User: A proline sits at the start of one helix in the binding site of my target, a tail assembly chaperone from Corynebacterium. I have an 87-residue minibinder to go with it.

Target: MSAKVFTWTINNGPKAGKTITLPADPVNKLGVGFHRRHRKDSPEEQMWAQVEALADDKNLDLIDTLWPDEFSEFMEAWQGGSMGESNESSES

Starting binder: SKMIMALMNFLYNTNSKLLKLMIKGGASADDLRDFIEYIKDLFLQLDPDLVELFKKIPSSNIKSPDDALKFMESLRKFLKKKKKKLQ

Modelled complex:
Amino acid sequence: MSAKVFTWTINNGPKAGKTITLPADPVNKLGVGFHRRHRKDSPEEQMWAQVEALADDKNLDLIDTLWPDEFSEFMEAWQGGSMGESNESSES
Amino acid sequence: SKMIMALMNFLYNTNSKLLKLMIKGGASADDLRDFIEYIKDLFLQLDPDLVELFKKIPSSNIKSPDDALKFMESLRKFLKKKKKKLQ
Repeated sequence: MSAKVFTWTINNGPKAGKTITLPADPVNKLGVGFHRRHRKDSPEEQMWAQVEALADDKNLDLIDTLWPDEFSEFMEAWQGGSMGESNESSES
Repeated sequence: SKMIMALMNFLYNTNSKLLKLMIKGGASADDLRDFIEYIKDLFLQLDPDLVELFKKIPSSNIKSPDDALKFMESLRKFLKKKKKKLQ
């Protein structure tokens, strides 16, 4: 059974220690129709459409505070977490 | 940079899962080739250097689900290598 919720504890910036909570497995949660409707959008627009469709205002405010390199790690863990079972800490 | 890598990771993870769903649903070889071309177009918007990888895997070589999955594995390896170079 896959996890229903994905969590990320913020490492850097003014919200360090706070937790972002999002649905696990966003691709399946949104369904094929969502991805089809956005297929002609730029990569950036597709990414933000997915984030904004799944994050409530509280979590969007938290995501907005992430440093760029932490945002990259957060997205990798959220989108690809089933591939590596990453924890919140960065691993090189 | 870091934002470009985030976008490439997003595209990889999203489209890898969508590809697997297409395969599970019985997608034809034509459907798989079209989807691989779509993936290539998205990635080239972010990193033109990928043209060299994509030359080695023309979409005409995609004749089965295994071919499509091998393409995605090659792309994954490229992204891991690119991430290491940024460190």

Advisor: That is the target's Pro43, which lies against the binder's first two helices. All structures and binding outcomes here are computational estimates, and none has been measured. Each step alters the binder and is compared with the current lead, initially your starting design.

User: Does Tyr38→Trp in helix 2, with Lys83→Tyr in helix 4, enhance binding?

Advisor: No, predicted binding drops sharply. Trp38 reaches the backbone of target Arg39 but loses tyrosine's hydrogen bond to target Gln46. Tyr83 gives up a salt bridge with target Glu76 and finds no steady partner. Either loss could matter, and neither replacement is kept.

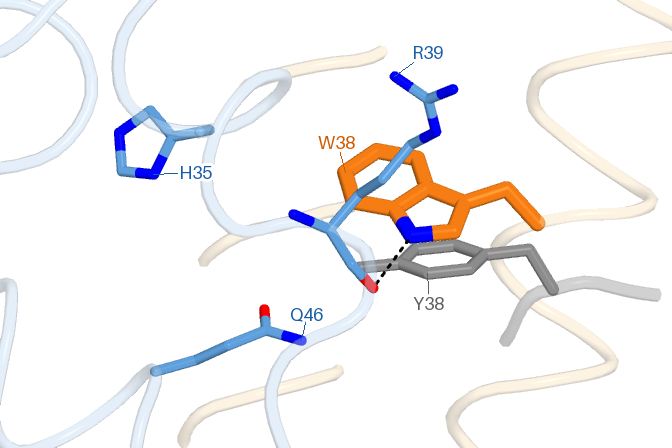
Tyr38→Trp beside target His35, Arg39 and Gln46, with the old side chain gray, the new one orange and target residues blue. Only one of the repeated predictions is pictured each time, with dashes for its possible hydrogen bonds; the description keeps to bonds found in a majority of the models.

User: Do Lys2→Arg and Thr14→His, both in helix 1, favour binding or disfavour it?

Advisor: They strongly disfavour it in the prediction. Position 2 trades contact with target Asp69 for a salt bridge to target Glu73, while His14 touches target Val27 as threonine does. These contacts don't explain the drop, and the pair is discarded.

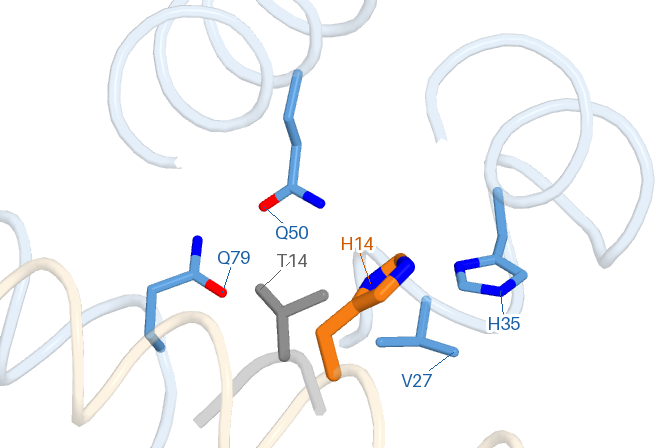
Thr14→His near target Val27, His35, Gln50 and Gln79.

User: Is Asn13→Ser in helix 1, with Tyr38→Thr, harmful or helpful to the complex?

Advisor: Neither; it is predicted to be roughly neutral, so the lead stands. Ser13 hydrogen-bonds to the backbone of target Gln79, a residue asparagine rests against. Thr38 still touches target Arg39 but loses the bond to Gln46, which may be dispensable or offset by other changes.

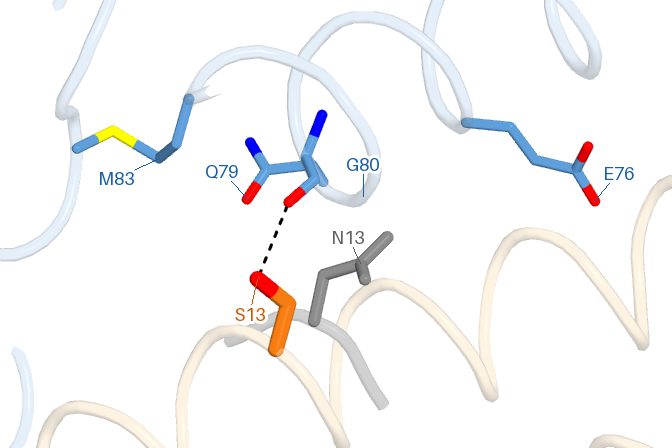
Asn13→Ser near target Glu76, Gln79, Gly80 and Met83.

User: Explain briefly how Lys2→Ile with Leu7→Gly, in helix 1, changes binding.

Advisor: It leaves computed binding about as is, and is not kept. Ile2 adds target Pro68 to the contact with Asp69. Leu7 lies against target Glu44 and Met47, whereas glycine only grazes Met47. A gain could be masking a loss.

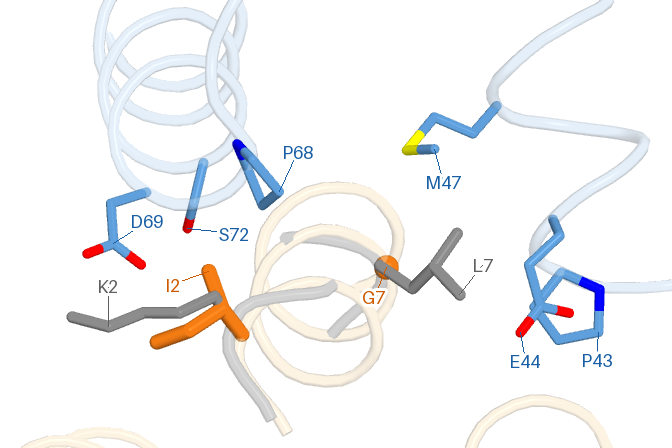
Lys2→Ile and Leu7→Gly with target Pro43, Glu44, Met47, Pro68 and Asp69.

User: Could you say whether Lys17→Glu, further along helix 1, is favourable?

Advisor: It is predicted to be neutral, so lysine stays. Glutamate loses the salt bridge to target Asp25 and the hydrogen bond to the target's Gln79 backbone, keeping only contact with Val27. Those polar links seem to add little, perhaps because water competes for them.

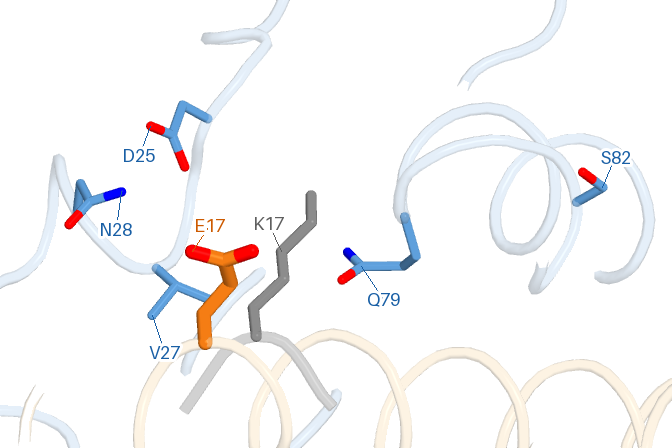
Lys17→Glu near target Asp25, Val27 and Gln79.

User: Say whether Leu18→Asn, next door, raises binding.

Advisor: It doesn't; it lowers predicted binding and is dropped. Leucine covers target Val27 and His35, but asparagine retains only His35. Binder Tyr12 also loses touch with target Met83. A nonpolar side chain probably suits the valine better than an amide does.

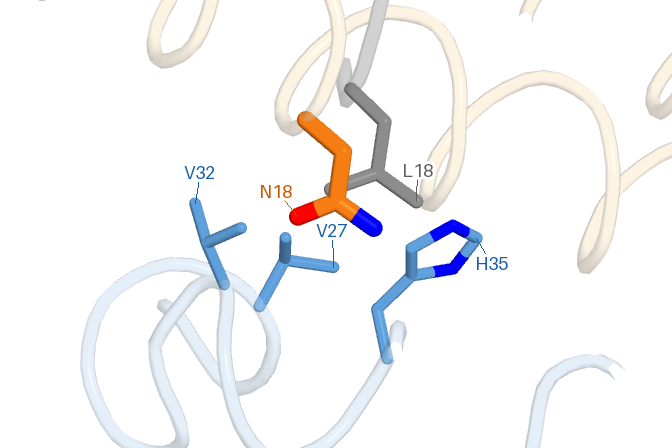
Leu18→Asn beside target Val27, Val32 and His35.

User: Does Lys2→Ile combined with Tyr38→Asn enhance binding?

Advisor: Yes, it enhances predicted binding, and this becomes the current lead. Ile2 stays against target Asp69. Asn38 exchanges tyrosine's bond to target Gln46 for hydrogen bonds to target Lys40 and the backbone of Arg39. A small amide plausibly suits that polar turn, but neither replacement is tried alone, so the credit belongs to the pair.

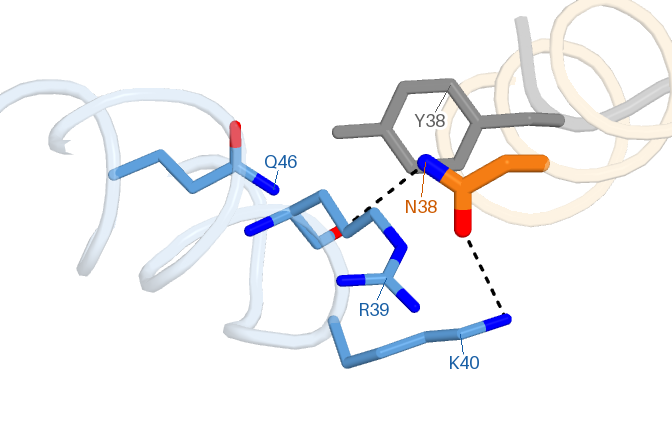
Tyr38→Asn with target Arg39, Lys40 and Gln46.

User: Does Lys17→Tyr favour binding or disfavour it?

Advisor: It disfavours it heavily in the model, and is rejected. In this lead, Lys17 touches only target Val27. Tyrosine keeps that contact and adds a hydrogen bond to target Asn28, while binder Asn13 loses contact with target Gln79. Since glutamate is tolerated here, the ring's bulk is a likelier problem than the lost positive charge.

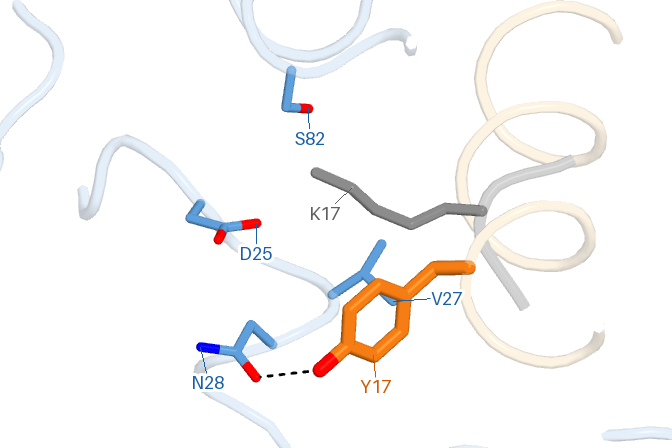
Lys17→Tyr near target Asp25, Val27 and Asn28.

User: Is Leu42→Asn, in helix 2, harmful or helpful?

Advisor: Neither; the prediction is roughly neutral, and leucine remains. Nonpolar contact with target Pro43 gives way to a hydrogen bond with target Gln46, apparently an even trade.

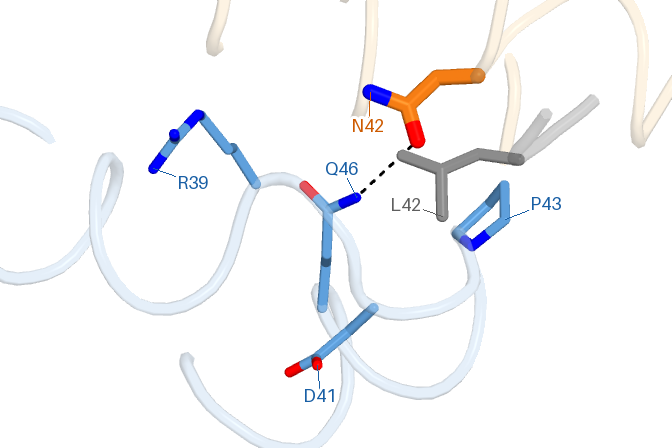
Leu42→Asn near target Asp41, Pro43 and Gln46.

User: How does Leu46→Phe, one turn along, change binding?

Advisor: It severely erodes predicted binding, so it is set aside. Both side chains rest on target Pro43, and the contacts alone don't explain the result. The larger, rigid ring may fit poorly where the binder's helices meet the proline.

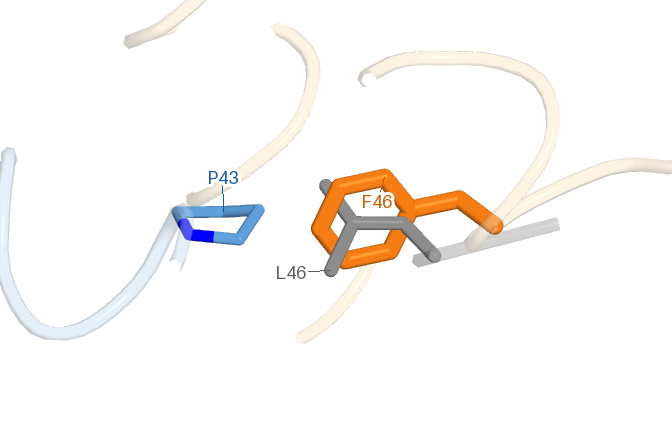
Leu46→Phe against target Pro43.

User: Is Thr14→Lys a favourable change?

Advisor: Yes, it is predicted to be favourable and joins the current lead. Threonine touches only target Val27, whereas lysine also lies along target His35 and hydrogen-bonds to Gln46. Binder Phe10 gains contacts with target Met75 and Gln79 as well. A long, flexible chain with a polar tip seems to reach partners that threonine and histidine miss.

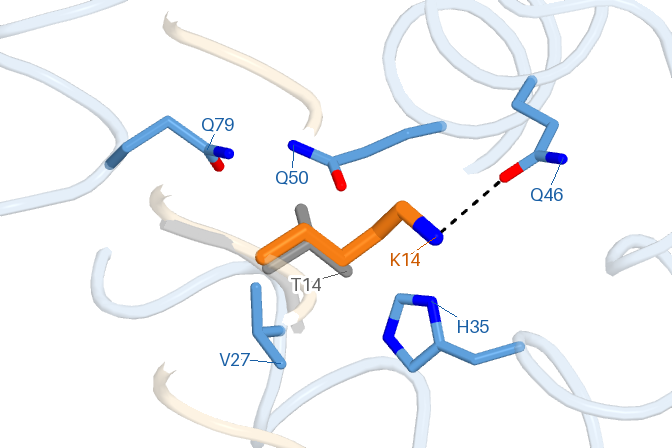
Thr14→Lys among target Val27, His35, Gln46 and Gln79.

User: Say whether Leu11→Asn, in helix 1, raises binding.

Advisor: It doesn't; modelled binding falls, and leucine is retained. Asparagine still touches target Pro43 and even hydrogen-bonds to its backbone. That bond probably cannot make up for leucine's nonpolar cover of the proline ring.

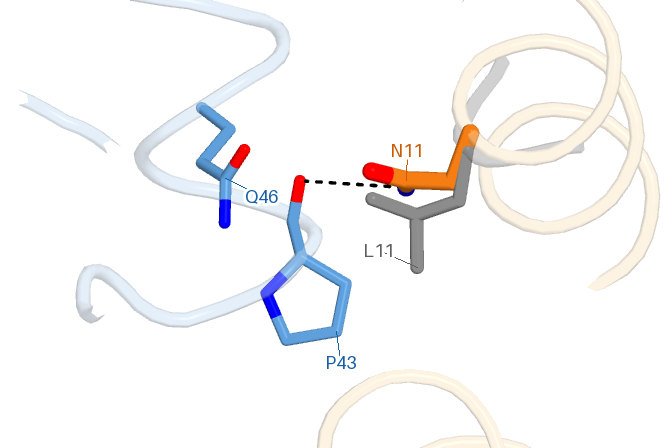
Leu11→Asn beside target Pro43 and Gln46.

User: Do Asn13→Glu and Lys17→Leu together enhance binding?

Advisor: No, they reduce predicted binding, and both are dropped. Asn13 only brushes target Gln79 and Gly81, while Glu13 settles against Gln79 and bonds to the backbone of target Ser82. Leu17 keeps target Val27 but lacks the links lysine makes to Asp25 and Gln79 in this lead. Losing those is harmless with Lys17→Glu, so the cause is unclear.

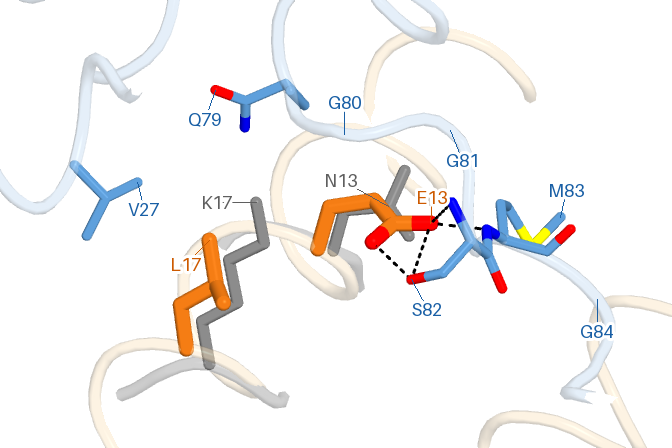
Asn13→Glu and Lys17→Leu near target Val27, Gln79, Gly81 and Ser82.

User: Does Ala6→Met, in helix 1, favour binding or disfavour it?

Advisor: It favours it, by the prediction, and is carried into the current lead. Alanine touches only target Ser72 here, while methionine also reaches target Met47, Phe71 and Met75. Its flexible, nonpolar chain likely fills a hydrophobic patch that alanine is too short to occupy.

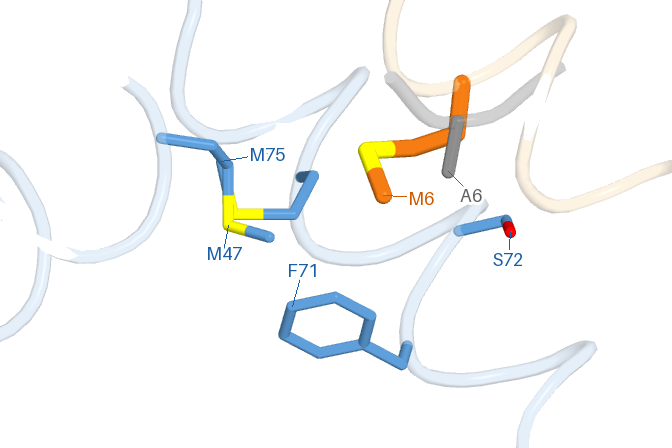
Ala6→Met among target Met47, Phe71, Ser72 and Met75.

User: Is Lys84→Arg, in helix 4, harmful or helpful?

Advisor: Neither; computed binding hardly moves, and the lead is unchanged. The charge is conserved, and neither side chain makes steady contact with the target.

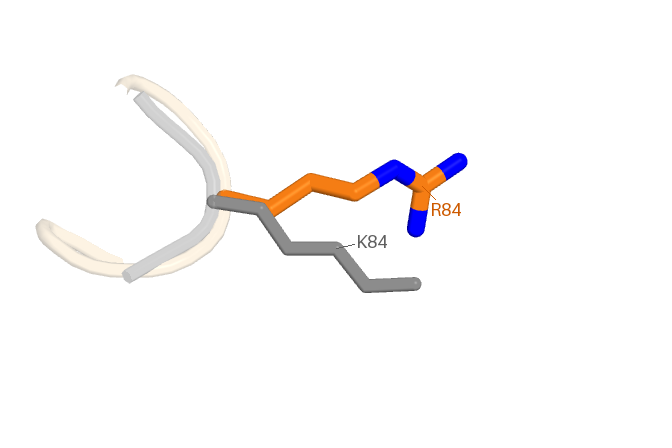
Lys84→Arg, with no target residue close enough to be drawn.

User: Explain how Lys20→Ala, in helix 1, changes binding.

Advisor: It leaves predicted binding as is, and is not adopted. Neither residue has a steady partner on the target, so removing the charge presumably costs the interface little.

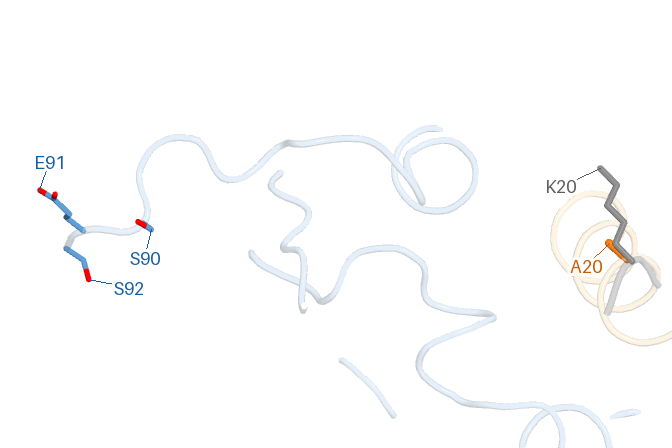
Lys20→Ala near target Ser90, Glu91 and Ser92.

User: Could you say whether Met6→Glu, with Lys80→Ile in helix 4, is favourable?

Advisor: No, it is predicted to be unfavourable, and the lead holds. Glu6 loses target Met47, Phe71 and Met75, keeps Ser72, and brings its negative charge close to target Glu76. Ile80 rests on target Met83 and Gly84, where lysine only skims Gly84. Position 6 is the likelier cause, though the pair doesn't isolate it.

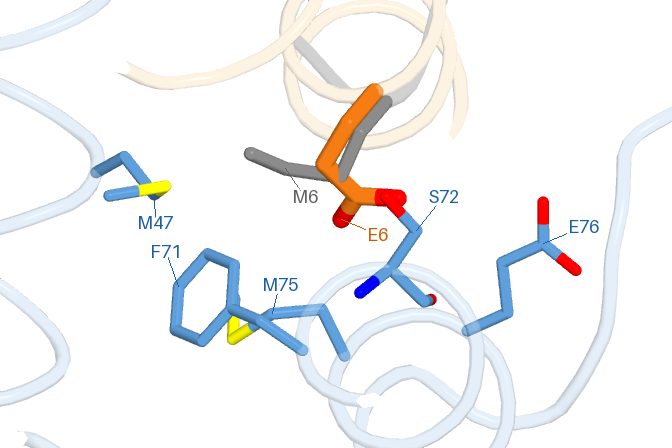
Met6→Glu near target Met47, Phe71, Met75 and Glu76.

User: Which design comes out best overall?

Advisor: The one carrying Lys2→Ile, Ala6→Met, Thr14→Lys and Tyr38→Asn. It is predicted to bind far better than the start, with a confidently modelled interface.

Final binder: SIMIMMLMNFLYNKNSKLLKLMIKGGASADDLRDFIENIKDLFLQLDPDLVELFKKIPSSNIKSPDDALKFMESLRKFLKKKKKKLQ

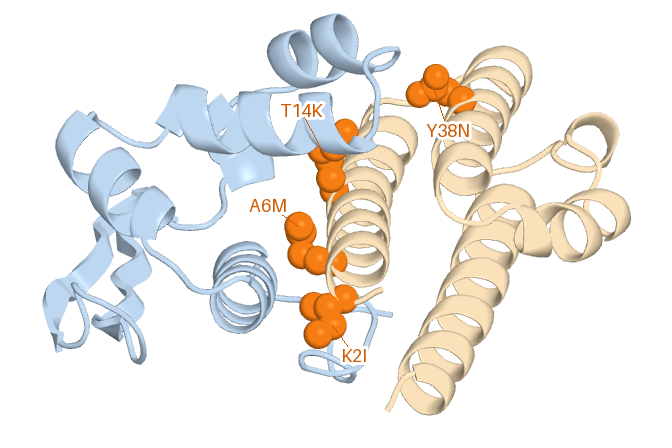
The whole final complex, with the target pale blue, the binder pale orange and side chains that differ from the start as orange spheres.

User: What does this target want from a binder?

Advisor: The predictions favour an interface carried mainly by helix 1. Binder position 6 does best with a long nonpolar side chain against target Met47, Phe71 and Met75. Nearby, binder Phe10 lies across target Gln46, Met47, Gln50, Met75 and Gln79, though it is never varied. Position 14 favours lysine, spanning target Val27, His35 and Gln46.

Leucine is preferred at binder positions 11 and 46, on target Pro43, and at 18, on target Val27 and His35. Asn38 by the target's Arg39 backbone is favoured together with Ile2, although Ile2 has no steady contact in the final model. Binder Lys83 keeps its salt bridge to target Glu76, while positions 20, 42 and 84 tolerate the replacements tried.

The predictions argue against aromatic rings at binder positions 17 and 46, asparagine at 11 and 18, and probably negative charge at 6. An added hydrogen bond is not enough if the side chain otherwise fits less well.